The target is a putative signal-transduction protein with CBS domains, from Burkholderiales: MKQTISSLMQRDVCSAGADDTLQTVESKMLARGLTWVPVVDESGAVLGVISSLDLLRFHADGKDAAKVCAWQICTYKPISVPPDASLSDVARLMVEAGIHHVVVMDGSAIKGVVSSLDFVKTFKD

The starting nanobody, numbered sequentially along its chain: QLQLVESGGGLVQAGGSMRLSCAASRNPYLPFAGWHRQAPGKQRELVAKILGSIATYADSVKGRFTISRDNTKNTVYLQMNSLKVEDTAVYYCAAWDSPERSLYWGQGTQVTVSS

Predicted starting complex, target first:
Amino acid sequence: MKQTISSLMQRDVCSAGADDTLQTVESKMLARGLTWVPVVDESGAVLGVISSLDLLRFHADGKDAAKVCAWQICTYKPISVPPDASLSDVARLMVEAGIHHVVVMDGSAIKGVVSSLDFVKTFKD
Amino acid sequence: QLQLVESGGGLVQAGGSMRLSCAASRNPYLPFAGWHRQAPGKQRELVAKILGSIATYADSVKGRFTISRDNTKNTVYLQMNSLKVEDTAVYYCAAWDSPERSLYWGQGTQVTVSS
Repeated sequence: MKQTISSLMQRDVCSAGADDTLQTVESKMLARGLTWVPVVDESGAVLGVISSLDLLRFHADGKDAAKVCAWQICTYKPISVPPDASLSDVARLMVEAGIHHVVVMDGSAIKGVVSSLDFVKTFKD
Repeated sequence: QLQLVESGGGLVQAGGSMRLSCAASRNPYLPFAGWHRQAPGKQRELVAKILGSIATYADSVKGRFTISRDNTKNTVYLQMNSLKVEDTAVYYCAAWDSPERSLYWGQGTQVTVSS
């Protein structure tokens, strides 16, 4: 059986709410050591993603993180894959798109996230 | 240059119903759309919004107003039922154009509720 991305993905997904302030998003990311979080609405459907680079750009503009919501800053329509996508297809997608994280989705529901480190881990043994 | 055009306003008797429409000038992805209103001498207030898949309402209109959208027509609606004189205001549509990362506003439509 070919391995699918569901075998590699992290199922414990820390997300930000669309109406969270960016200050709250930063606190979540710092507390969990994250460089990237999905942004979801109250139904749990993915709206977008926020990366550490997005936060860096925001603060470079001198804006107040307590006065801006996650939905205003996030990158909409994030690249996602279904749980049955093959590892090689997901790896190719990540390389071609120049991204380090993908959301694993079944319809609108988040099933997990995969990082480039998750792939690297498969080779350490 | 996303343009938002409101329509459907006018005069209505208390207890009546009215539907406002907000048509977008092109077919963008609109993750946020909302209706605000401003009565004479009052600050503009949020009435209803859709963010992603979730609609949210001001307490003063819950159960009476419904926001919805039709992505095939690039149109956002506000259905207003059981109208009260206190609902008299200019109603403004707002939408976030995701490619431009910008919030756009319509010019407003007057709603007048008579007793």

All structures and changes in binding are computed rather than measured, with each variant judged by the score of its predicted interface.

## Variant 1

Problem: Binder L51 rests against target A18, L47 and W71, binder G52 grazes target D41 and L47, and binder W96 meets target W71 and Q72. What does L51H+G52K+W96T do?

Solution: It is far inferior by the score, with no reliable pose. Lost nonpolar packing around target W71 may contribute, but no substitution can be blamed alone.

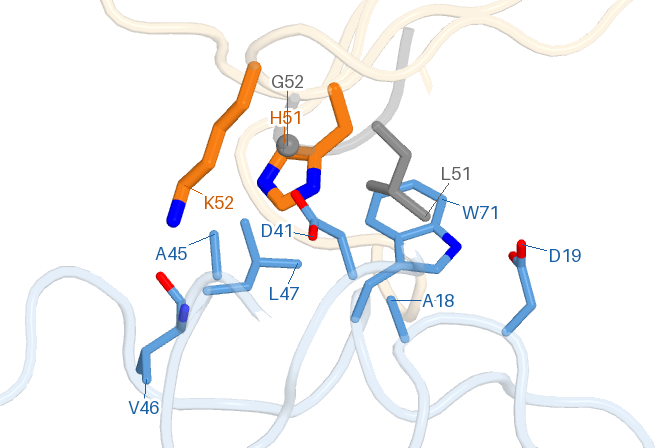
L51H+G52K laid onto the earlier pose near target D41, L47 and W71, with old side chains gray, new ones orange and target residues blue. Only one of the repeated predictions is pictured each time, with dashes for its possible hydrogen bonds; the text counts only contacts that most of the models share.

## Variant 2

Problem: Suppose the side chains facing target A18, D41, L47 and W71 stay nonpolar. How does L51I+G52L fare?

Solution: By the score it is far inferior to the start, and its placement is uncertain. A branched isoleucine beside a much larger residue 52 may crowd this loop, CDR2, as it stands.

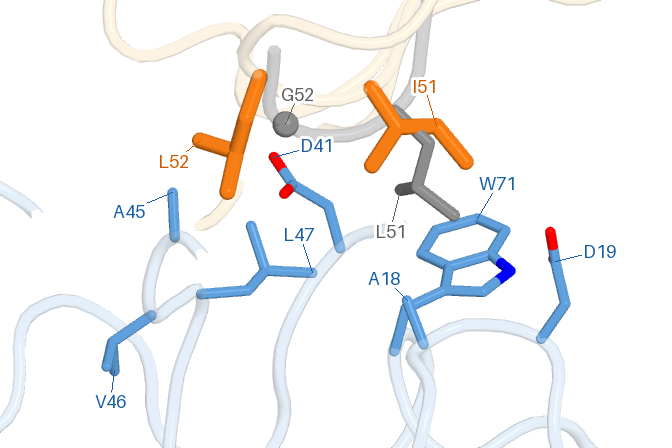
L51I+G52L laid onto the earlier pose beside target A18, D41, L47 and W71.

## Variant 3

Problem: Binder Y29 lies against target Y76 and K77, while binder L51 and W96 share target W71. What follows from Y29W+L51Q+W96Y?

Solution: The variant is far inferior by the score and finds no dependable pose. Positions 29 and 96 remain aromatic, so polar glutamine on a nonpolar patch is a plausible, unproven cause.

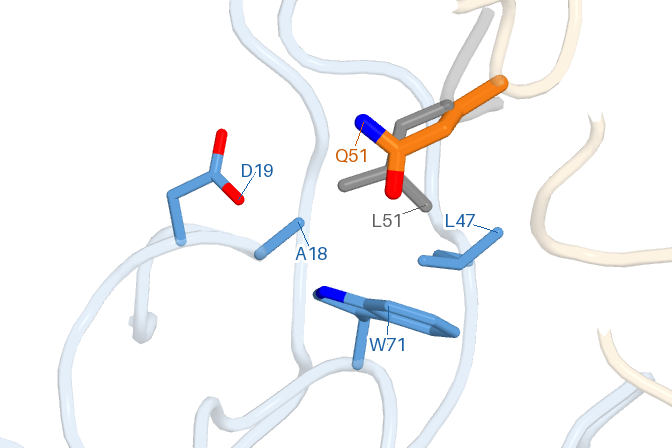
L51Q laid onto the earlier pose near target A18, L47 and W71.

## Variant 4

Problem: Binder P28 has no steady contact, binder F32 leans on target W71, and binder R101 hydrogen-bonds to the backbone of target I73. Does P28A+F32V+R101K help or hurt?

Solution: Superior by the score, it becomes the running best. Binder V32 still meets target W71, and binder K101 rests on target I73. Binder P31 reaches target L47, while binder W96 and S98 gain hydrogen bonds to the backbones of target Q72 and C74, respectively. The substitutions together may let the loops settle closer.

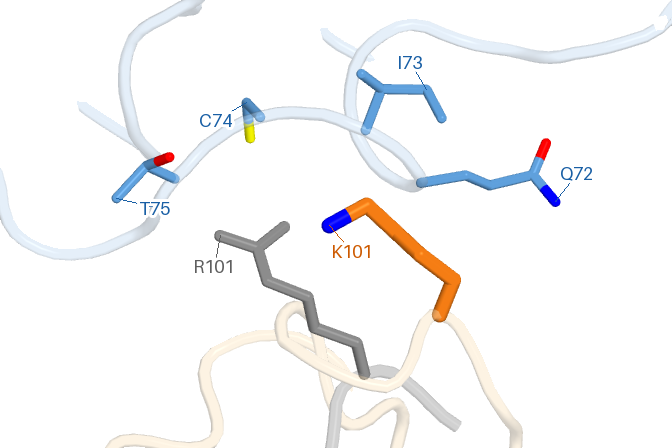
R101K beside target Q72, I73 and C74.

## Variant 5

Problem: Binder L51 now rests on target W71, binder G52 brushes target D41 and L47, and binder S53 hydrogen-bonds to target D41 and S43. What about L51I+G52L+S53D?

Solution: It is far inferior to the running best by the score, with no trustworthy pose. Besides possible crowding, the new aspartate may repel target D41.

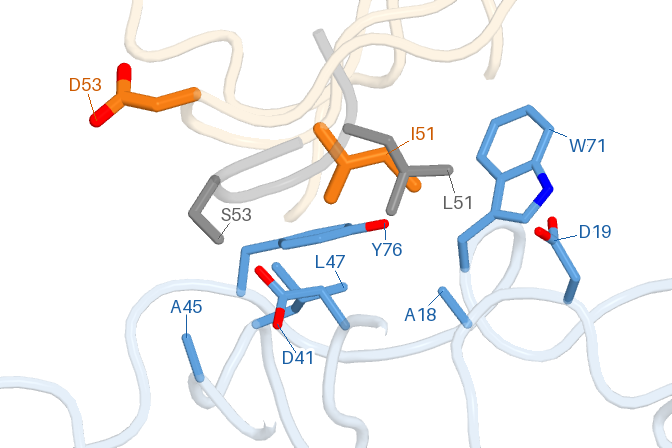
L51I+S53D near target D41, L47 and W71.

## Variant 6

Problem: Y29N+G52A replaces the ring against target Y76 and K77 and adds a methyl near target D41 and L47. How does the design respond?

Solution: The score rates it far inferior, and the nanobody cannot be placed reliably. Lost aromatic packing and reduced loop freedom may combine, though no contacts confirm this.

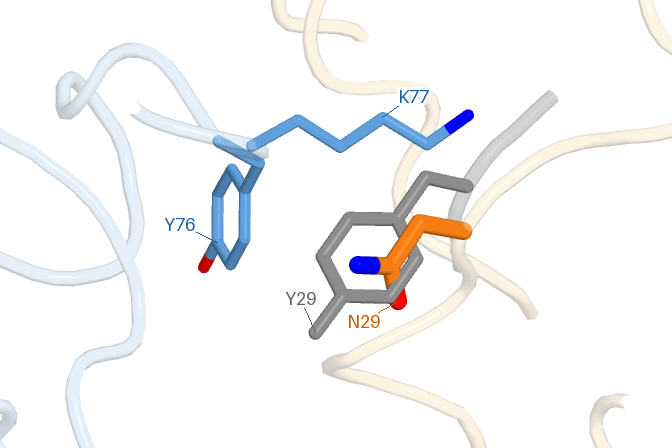
Y29N beside target Y76 and K77.

## Variant 7

Problem: Binder P31 touches target L47 and Y76, and binder V32 touches target W71. Binder S98 meets target Y76 and hydrogen-bonds to target C74. What happens with P31Q+V32P+S98G?

Solution: The result is far inferior by the score, without a convincing pose. Moving a proline and adding a glycine probably disturb the shapes of CDR1 and CDR3.

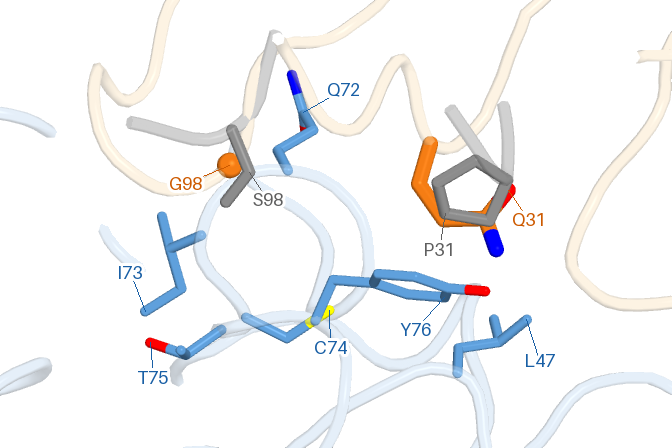
P31Q+S98G near target L47, C74 and Y76.

## Variant 8

Problem: Binder G52 skims target D41 and L47, binder I54 lies along target D41, E42 and S43, and binder L103 has no lasting contact. Where does G52L+I54S+L103M land?

Solution: It is superior by the score, and all three substitutions carry forward. Binder L52 packs against target D41, A45 and L47. Binder S54 hydrogen-bonds to target D41, while binder S53 loses its hydrogen bonds. Binder V32 and L51 pick up target L47, and binder K49 regains a salt bridge to target D19.

Leucine 52 fares poorly in variants 2 and 5, which keep I54 and also carry L51I. Perhaps the small, polar serine suits the acidic target loop and makes room for the leucine.

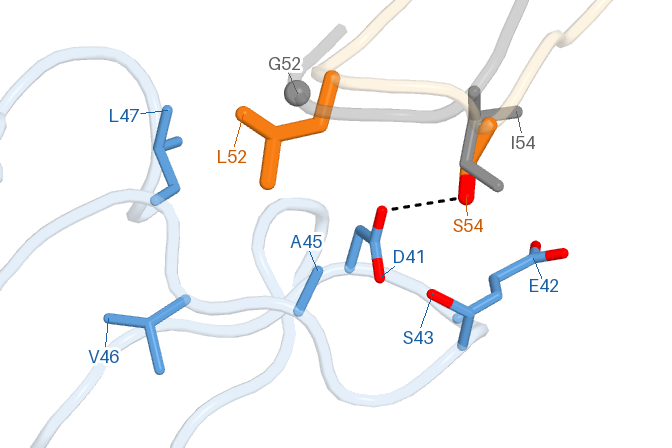
G52L+I54S among target D41, S43, A45 and L47.

## Variant 9

Problem: Y29E+L52R+S98G alters the tyrosine on target Y76 and K77, the leucine on target D41, A45 and L47, and the serine on target C74 and Y76. What is the effect?

Solution: By the score, the variant is far inferior. Binder E29 keeps only target K77, and binder G98 loses the bond to target C74 and scarcely reaches target Y76. Binder R52 hydrogen-bonds to the backbone of target V46, apparently too little compensation.

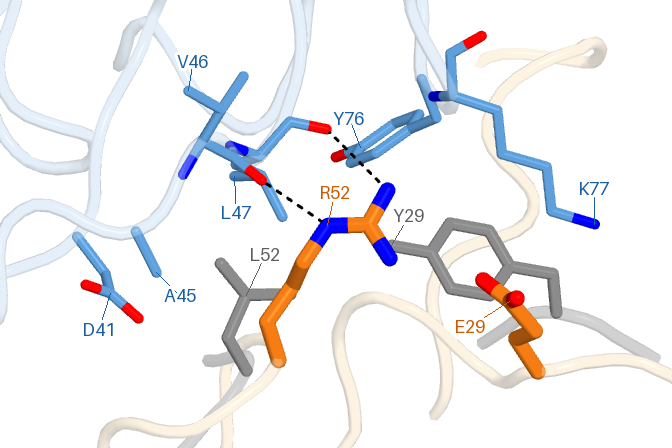
Y29E+L52R with target V46, L47, Y76 and K77.

## Variant 10

Problem: Binder Y29 and S98 both touch target Y76, and binder K101 touches target I73. How does Y29D+S98G+K101R compare?

Solution: It proves far inferior by the score. Binder R101 gains a salt bridge to target D54 and hydrogen bonds to target I73 and T75, but binder D29 and G98 hardly reach the target. The losses around target C74 and Y76 probably outweigh the new polar contacts.

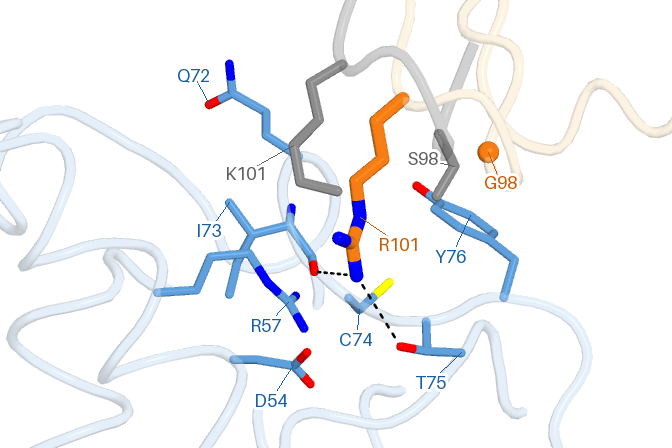
S98G+K101R near target D54, I73, T75 and Y76.

## Variant 11

Problem: Binder Y29 sits on target Y76 and K77, while binder L51 and L52 share target D41 and L47. What does Y29I+L51W+L52H bring?

Solution: A design far inferior by the score, with no settled pose. Tryptophan may be too bulky at 51, and histidine may cover target L47 less well than leucine.

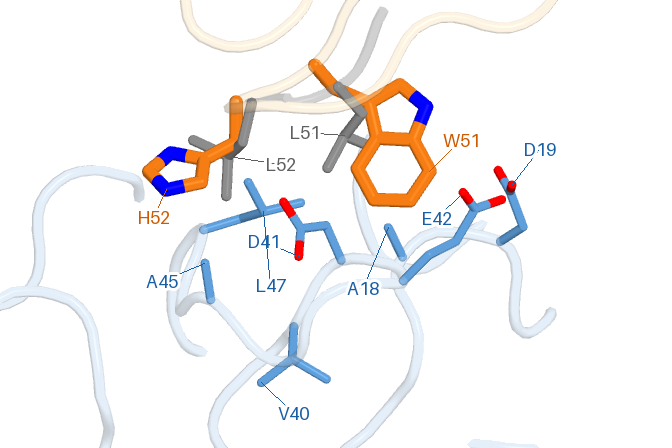
L51W+L52H near target A18, D41, A45 and L47.

## Variant 12

Problem: Binder L51 contacts target A18, D41, L47 and W71, whereas binder S53 only grazes target D41. How does L51H+S53Y do?

Solution: The score places it far below the running best, and its pose is uncertain. A polar ring at 51 may suit the largely nonpolar patch poorly, although the tyrosine could also interfere.

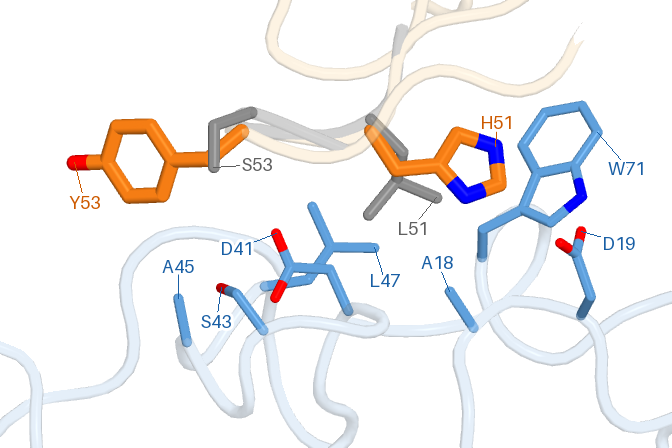
L51H+S53Y beside target A18, D41, L47 and W71.

## Variant 13

Problem: Y29W+L51Y+S54N enlarges the ring on target Y76, the leucine on target L47 and W71, and the serine bonded to target D41. Gain or loss?

Solution: It is far inferior by the score, and no reliable pose emerges. Crowding is a reasonable guess, in line with the other rings tried at 51.

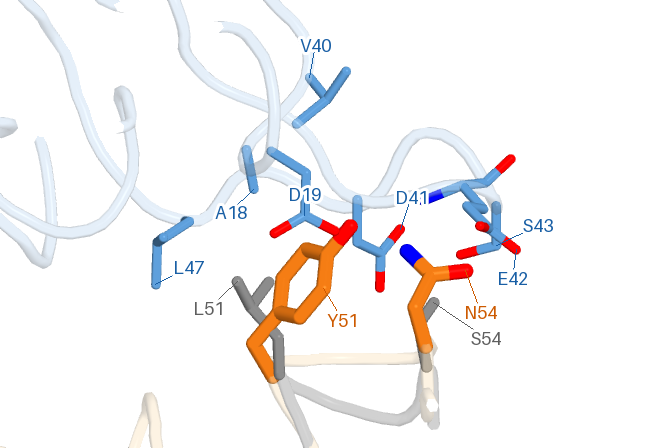
L51Y+S54N laid onto the earlier pose near target A18, D41 and L47.

## Variant 14

Problem: Binder Y29 packs against target Y76 and K77, and binder K101 against target I73. What if both become amides, in Y29Q+K101N?

Solution: This pair is far inferior by the score and leaves the placement in doubt. Thinning the packing in two loops at once may be the cause.

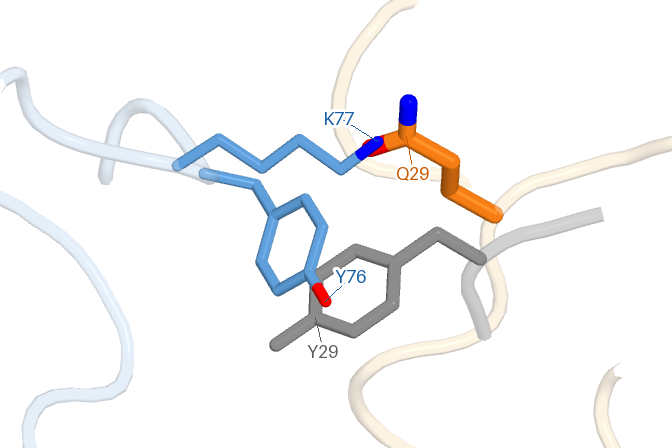
Y29Q beside target Y76 and K77.

## Variant 15

Problem: Y29D+L51I puts a charge in place of the ring on target Y76 and K77, and reshapes the side chain on target A18, D41, L47 and W71. What results?

Solution: It is about level by the score, so the running best stays. Binder D29 only brushes target K77, but binder I51 and V32 reach target Y76, and binder L52 trades target D41 for K77. This rearrangement may make up for the missing tyrosine.

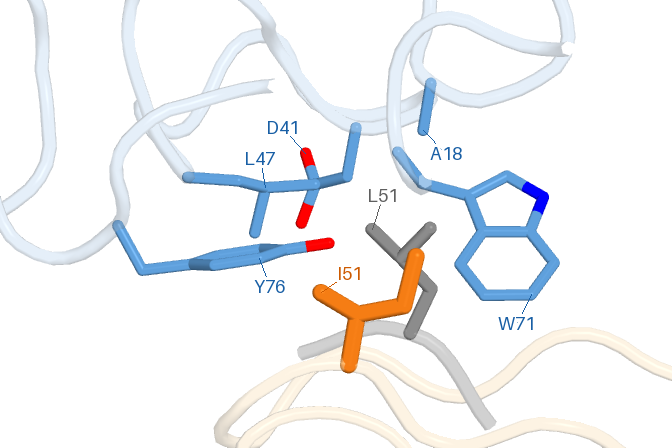
L51I among target A18, L47, W71 and Y76.

## Variant 16

Problem: Binder L51 touches target A18, D41, L47 and W71, and binder A55 has no steady partner. How does L51I+A55P fare?

Solution: It is superior by the score and is kept. Binder I51 holds target A18, L47 and W71, while binder P55 makes no steady contact. The contacts do not explain the gain, though proline may stiffen CDR2.

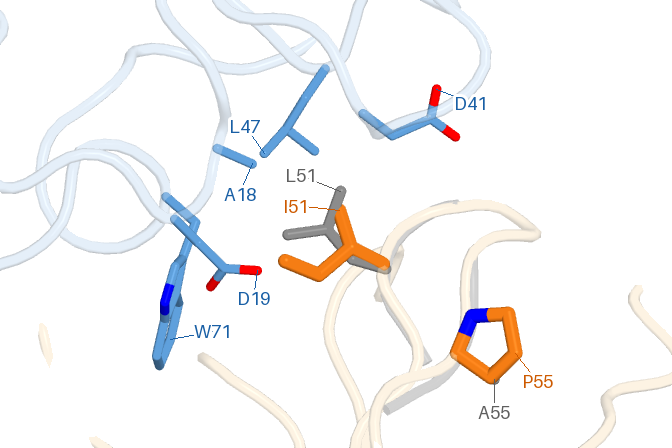
L51I+A55P near target A18, D41, L47 and W71.

## What the predictions favor

Variant 16 is the overall best, far superior to the start by the score, with a confidently predicted interface. It carries P28A+F32V+L51I+G52L+I54S+A55P+R101K+L103M.

Its sequence: QLQLVESGGGLVQAGGSMRLSCAASRNAYLPVAGWHRQAPGKQRELVAKIILSSPTYADSVKGRFTISRDNTKNTVYLQMNSLKVEDTAVYYCAAWDSPEKSMYWGQGTQVTVSS

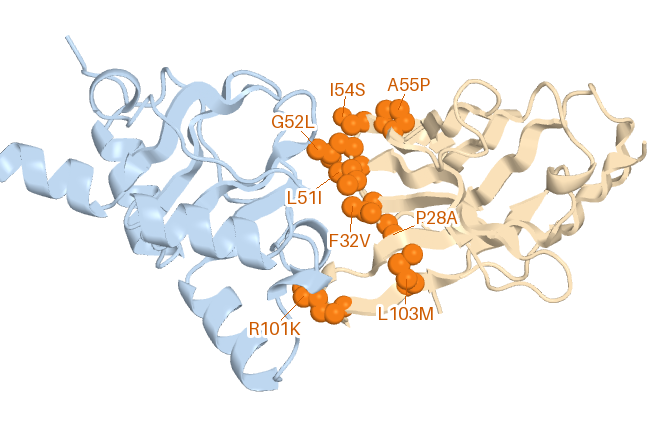
The whole final complex, with the target pale blue, the binder pale orange and side chains that differ from the start as orange spheres.

The predictions favor medium-sized aliphatic side chains over target A18, A45, L47 and W71, supplied by binder V32, I51 and L52. Around them, binder W96 rests on target W71 and Q72, binder Y29 and P31 on target Y76, and binder K101 on target I73. The favored polar links join binder K49 to target D19, binder S54 to target D41, and binder S98 to the backbone of target C74.

Because substitutions always come in groups, the cautions are inferences. The predictions disfavor rings or polar side chains at binder 51, enlarging 52 while isoleucine remains at 54, and glycine at 98. They also favor keeping binder Y29, unless other side chains take over its packing against target Y76 and K77.